Designing a minibinder against a bacterial glutathione peroxidase

The starting design was a 66-residue minibinder set against glutathione peroxidase from Pseudomonadota. All structures and binding outcomes here were computed, and none was tested by experiment.

Target: MSKMKTLIAGLLLSFSLTLAATANDNFHSFKLESLALEPMSFDQYKGKVVLLVNTASFCGFTPQYEGLQALYDEYKDKGLVVVGVPANNFNEQEPGSNKEIAEFCEKTYQVKFPMTDKMEVVGAKRHALYTWLASKLGEKSAPRWNFHKYLIGKDGEPVAYFSSRERPQGTKITKAIKSALAK

Starting design: MSNDDDKFVLESYEYDKDGNAIVHARDAKDPSKTVTIKLPALAVEFMLKHGYPIKKVVGNGSIEDQ

Predicted starting complex, target first:
Amino acid sequence: MSKMKTLIAGLLLSFSLTLAATANDNFHSFKLESLALEPMSFDQYKGKVVLLVNTASFCGFTPQYEGLQALYDEYKDKGLVVVGVPANNFNEQEPGSNKEIAEFCEKTYQVKFPMTDKMEVVGAKRHALYTWLASKLGEKSAPRWNFHKYLIGKDGEPVAYFSSRERPQGTKITKAIKSALAK
Amino acid sequence: MSNDDDKFVLESYEYDKDGNAIVHARDAKDPSKTVTIKLPALAVEFMLKHGYPIKKVVGNGSIEDQ
């Protein structure tokens, strides 16, 4: 004979884990355009160390293109990628079109590493990539001039930043690259 | 933004015997800080094409652009 009823079924709420992982919580989730305005998805850099550098054609630091290219040539078979980011934020030193920037880099410095579309790297309109970098490394890591550099590890986490005056083949940058490549 | 020691504004240029540009630059915030920078001639030609206010050093004396 049945007597009582009512089973309280229903754990209505399983998990209220606030797991809204942000869509851009990793370097590899970014999808940009190249200087030629072609798709440039950063998931291609999984397992690679990336040196990310904001650039300008009218800057006295443009000789750093030689050192950046030399790093790329030396370490690309070991897993380094150099990525250039043209930006006009600093004293309007990158006013040219994408075609003119590409021509300058190729003809003047024989640059062969990838370059993104021109973007803002500081200020209220900075690209989400640079907002994300600041969220990971703090606002003091933000670019203060042309040829500022970020180092991103194989797992897509930012590991260091370097001011414009740090030479690409200088001890600080080369030691950081070797350390990141070894992990 | 412009109080970093590595923020140089390019002021003037001249060519060396090999055809490279010797560029004279000044810190944007500290006029006592100056450097010279060797650039390819094509870099200065690109600046001039786009109206960057860099001035050719004239004469052999102490004449800076007026």

The binder's first helix lay across target Phe58, Phe104 and Thr108. Its strands covered target Gly60 and Pro63, while its N-terminal loop reached target Phe61, Trp145 and Arg165. Each design below was made from the incumbent, the best design up to that point, and compared with it.

1. Ala43Glu replaced a helix residue that rested on target Phe104. After this edit, the binder showed a predicted loss in affinity relative to the incumbent. No reliable pose emerged, probably because a larger, charged side chain fitted poorly against the aromatic ring. Ala43 stayed.

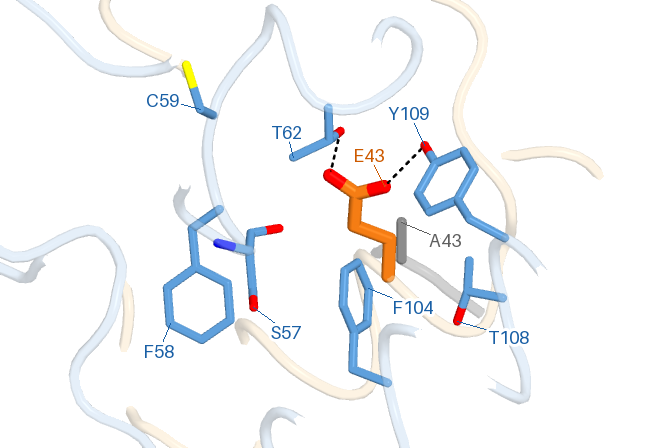
Ala43Glu near target Phe58 and Phe104, with the old side chain gray, the new one orange and target residues blue. Dashes in these pictures mark polar contacts in a single prediction; the description keeps to bonds found in a majority of the models.

2. Met47Ile changed a helix residue lying against target Phe58. The predicted affinity trailed the incumbent's, and the edit was dropped. The binder could not be placed with confidence. Isoleucine is also hydrophobic, so its branching and shorter reach may have been the problem.

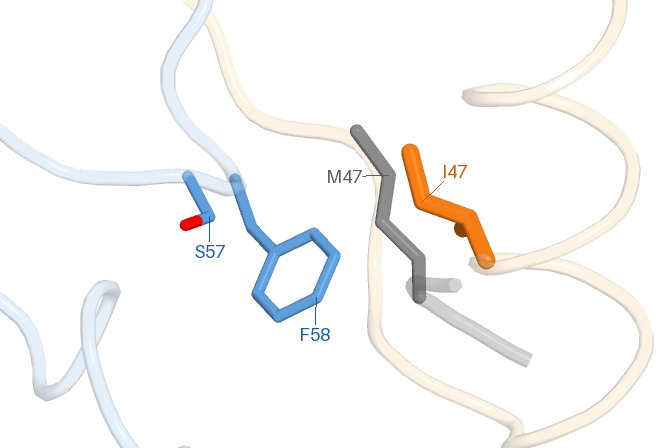
Met47Ile beside target Ser57 and Phe58.

3. Leu39Tyr altered a third-strand residue that touched target Pro63. Once it was made, the binder was expected to grip more tightly, and this design became the incumbent. Tyr39 kept the proline contact and hydrogen-bonded to the backbone of target Cys59, plausibly anchoring the strand. Binder Phe8 also met target Phe61.

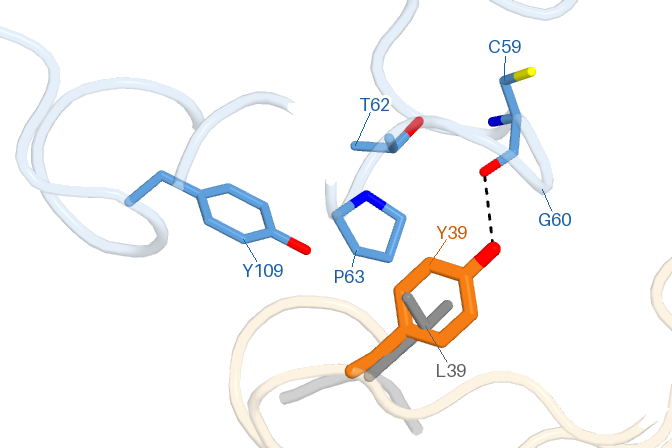
Leu39Tyr among target Cys59, Gly60 and Pro63.

4. Pro40Val and Leu42Gln came together. The loop proline had touched target Thr108 and Tyr109, and the helix leucine Thr108. The pair brought a large predicted loss in affinity and was discarded. No dependable pose remained, and the effects of the two edits could not be separated.

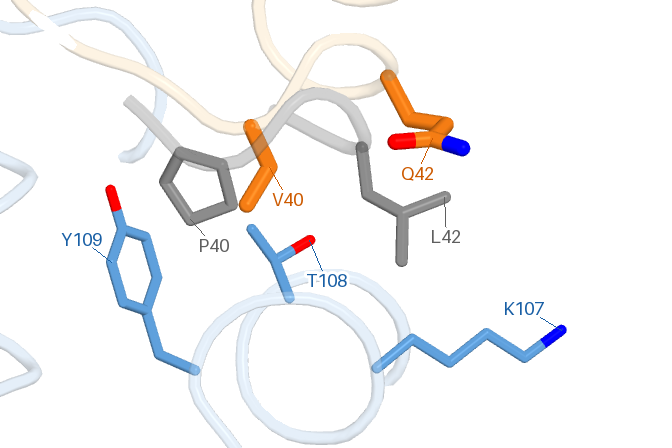
Pro40Val and Leu42Gln, laid onto the earlier pose, near target Thr108 and Tyr109.

5. Asp4Phe changed a loop residue with no steady target contact, while Leu42His changed the helix residue on target Thr108. Their computed affinity exceeded the incumbent's, and both were carried forward. Phe4 only grazed target Arg144, His42 still met Thr108, and binder Tyr52 gained a hydrogen bond to the backbone of target Glu92. This comparison alone could credit neither edit.

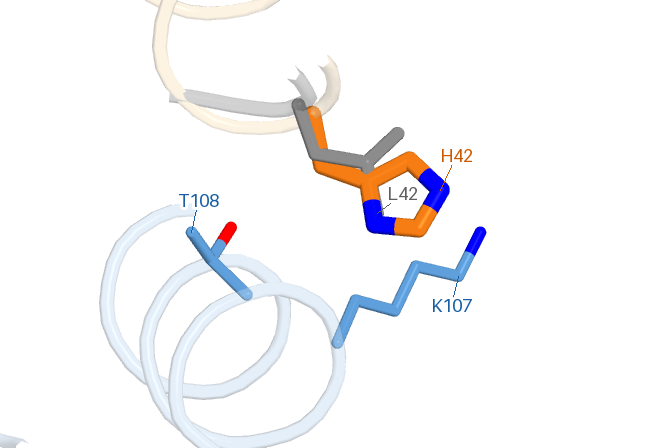
Leu42His beside target Lys107 and Thr108.

6. Tyr39His replaced the strand residue that bonded to target Cys59 and covered Pro63. The binder was predicted to grip far more loosely, so Tyr39 stayed. Histidine touched target Gly60 and Pro63, but the hydrogen bond vanished and the pose shifted. The shorter side chain presumably could not reach the Cys59 backbone.

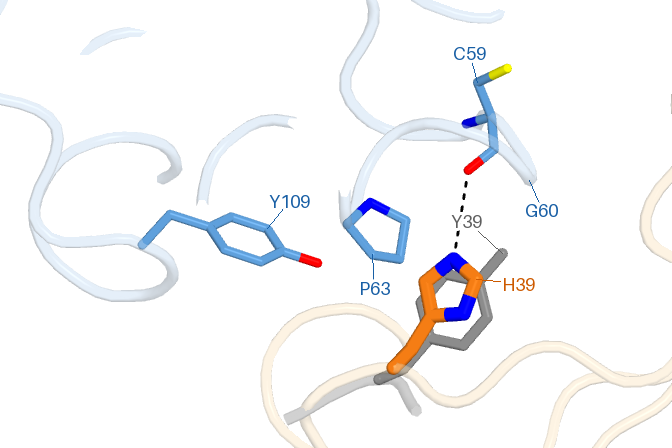
Tyr39His near target Cys59, Gly60 and Pro63.

7. His42Leu restored the original helix residue against target Thr108, leaving Phe4 in place. Predicted affinity fell, and His42 was retained. Leucine still touched Thr108, but the binder shifted, losing the bond from its Tyr52 to target Glu92 and a salt bridge from its Asp27 to target Arg165. Histidine thus mattered in its own right, perhaps by steadying the pose.

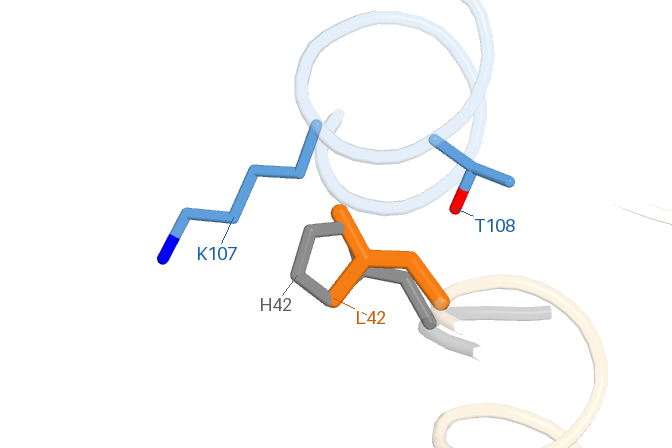
His42Leu next to target Lys107 and Thr108.

8. Lys7Met changed a loop residue lying on target Trp145. The modelled affinity surpassed the incumbent's, and Met7 was adopted. It touched both Trp145 and target Phe61. An uncharged, flexible chain probably suited these aromatic rings better than one ending in a positive charge.

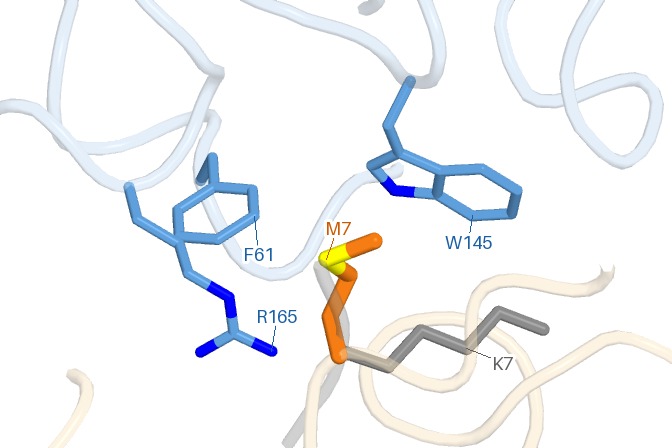
Lys7Met with target Phe61, Trp145 and Arg165.

9. Tyr39Gln again changed the strand residue engaging target Cys59 and Pro63. The expected grip was much looser than the incumbent's, and the edit was rejected. Glutamine kept the Pro63 contact but hydrogen-bonded to target Thr62 instead, and the pose moved. A different hydrogen bond apparently could not substitute for tyrosine's ring and its link to Cys59.

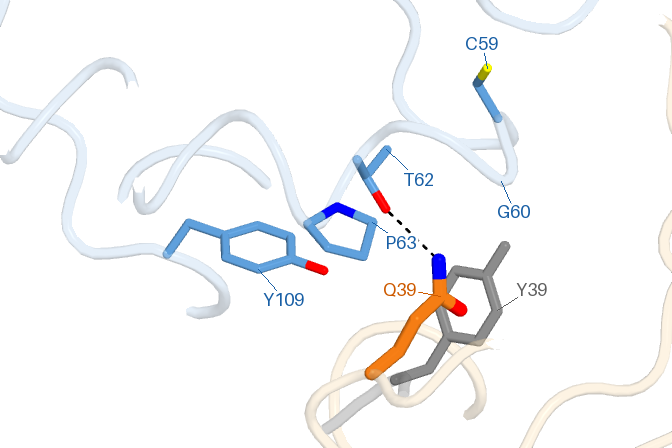
Tyr39Gln near target Cys59, Thr62 and Pro63.

10. Phe8Met replaced a first-strand residue that covered target Gly60 and Phe61. The binder showed rough parity in predicted affinity with the incumbent, which kept its place. Met8 merely brushed Gly60. New contacts elsewhere, including binder Met7 on target Asn91, may have offset the losses.

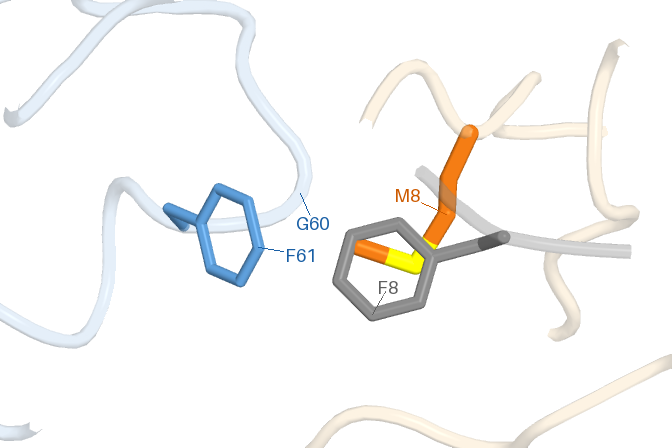
Phe8Met beside target Gly60 and Phe61.

11. Ala43Val enlarged the helix residue facing target Phe104. Its computed affinity trailed the incumbent's by a wide margin, and alanine remained. No credible pose was found. Since neutral valine fared poorly as well as glutamate, lack of room seemed a likelier explanation than charge alone.

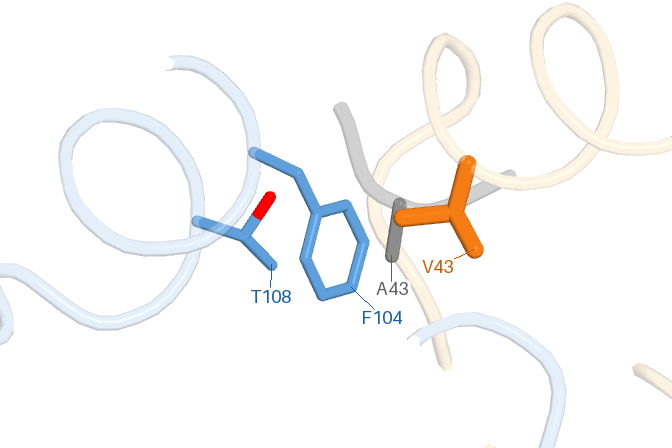
Ala43Val near target Phe104 and Thr108.

12. Pro40Phe changed only the loop residue against target Thr108 and Tyr109. The binder was predicted to hold far more loosely, so Pro40 stayed. Its placement became uncertain. Proline's compact ring probably fitted this spot and stiffened the turn into the helix, which would also be consistent with design 4.

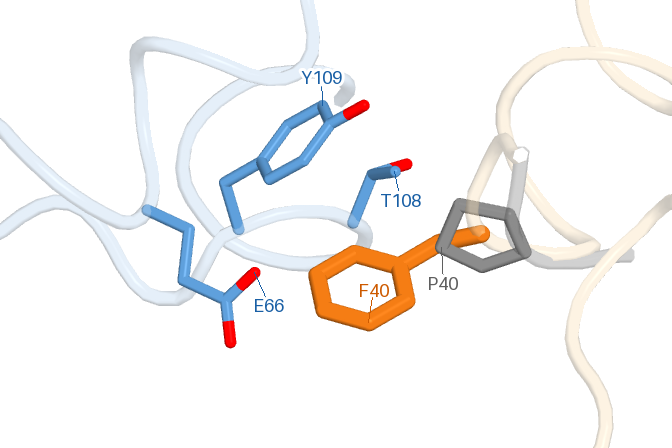
Pro40Phe near target Thr108 and Tyr109.

13. His50Met replaced a helix residue that by now touched target Phe58 and Glu100 and hydrogen-bonded to the latter. The edit gave a predicted gain in affinity, making this design the incumbent. Methionine kept both contacts without the hydrogen bond, while binder Asp6 formed a salt bridge with target Arg165. Nonpolar packing on Phe58 may have been worth more than the lost bond.

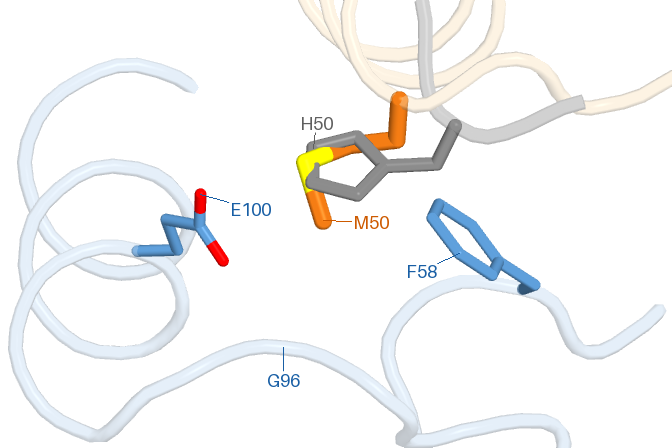
His50Met beside target Phe58 and Glu100.

14. His42Leu was tried in this newer background, where the helix histidine touched target Lys107 and Thr108 and hydrogen-bonded to Thr108. The modelled affinity lay far below the incumbent's, and His42 stayed. Leucine kept only the packing on Thr108, and the binder's N-terminal loop lost contacts too. Leucine's side chain cannot hydrogen-bond, which may explain part of the cost.

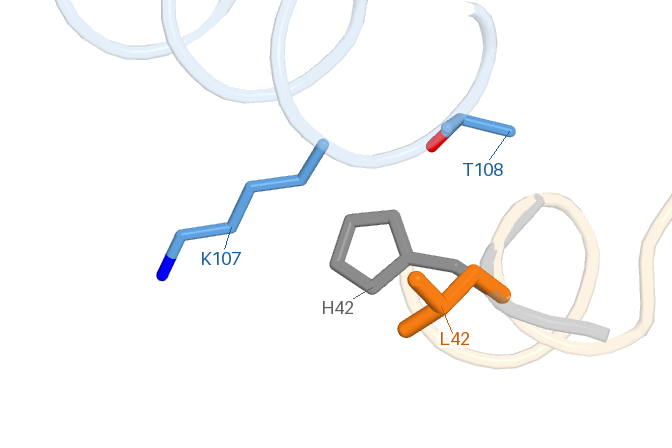
His42Leu with target Lys107 and Thr108.

15. Phe8Leu shrank the strand residue resting on target Phe61. The binder was expected to grip more loosely, and the edit was set aside. Leu8 left Phe61 and only skimmed target Gln93, while binder Phe4 took over from Asp6 against target Phe61 and Arg165. Methionine had also left Phe61 with no clear penalty, so that lost contact alone did not explain the result.

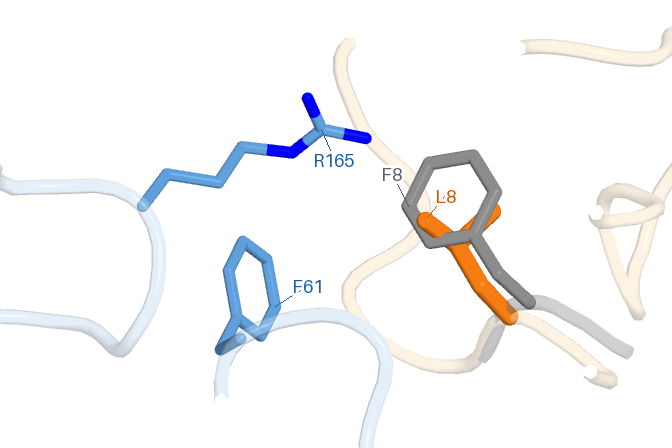
Phe8Leu near target Phe61 and Arg165.

16. Phe46Lys changed the helix residue packed against target Phe58, Glu100 and Phe104. A large loss in affinity was predicted, and Phe46 remained. No trustworthy pose was obtained. Although acidic target residues lay nearby, lysine probably could not replace a ring nestled against the target's phenylalanines.

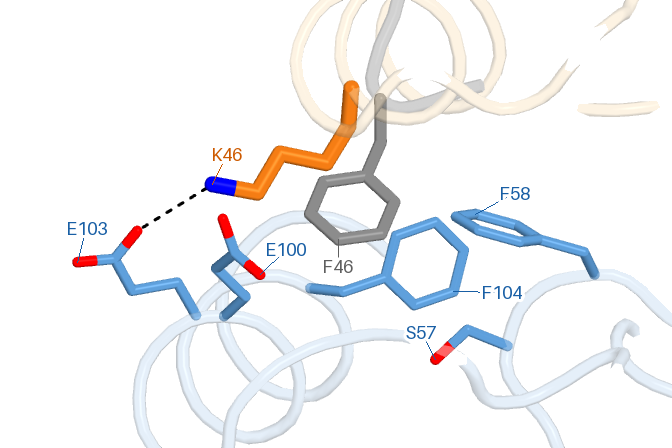
Phe46Lys among target Phe58, Glu100, Glu103 and Phe104.

The best design overall was design 13, carrying Asp4Phe, Lys7Met, Leu39Tyr, Leu42His and His50Met. It was predicted to bind far better than the starting design, with a confidently modelled interface.

Final design: MSNFDDMFVLESYEYDKDGNAIVHARDAKDPSKTVTIKYPAHAVEFMLKMGYPIKKVVGNGSIEDQ

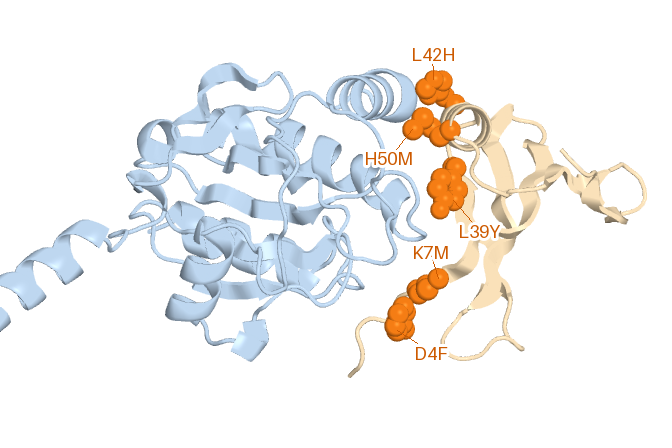
The final complex, with the target pale blue, the binder pale orange and side chains that differ from the start as orange spheres.

For this target, the predictions favored a closely fitted, nonpolar helix face over target Phe58 and Phe104: aromatic Phe46, small Ala43, and flexible Met47 and Met50. Beside it, they favored binder Pro40 against target Thr108 and Tyr109, His42 as a hydrogen-bonding partner for Thr108, and Tyr39 covering target Pro63 while reaching the Cys59 backbone. Near target Phe61 and Trp145, they preferred methionine to lysine at binder position 7, and phenylalanine or methionine to leucine at 8. The separate value of binder Phe4 remained unsettled.

The predictions argued against added bulk at binder positions 40 and 43, charge at 43 or 46, branched isoleucine at 47, leucine at 42, and shorter polar substitutes for Tyr39.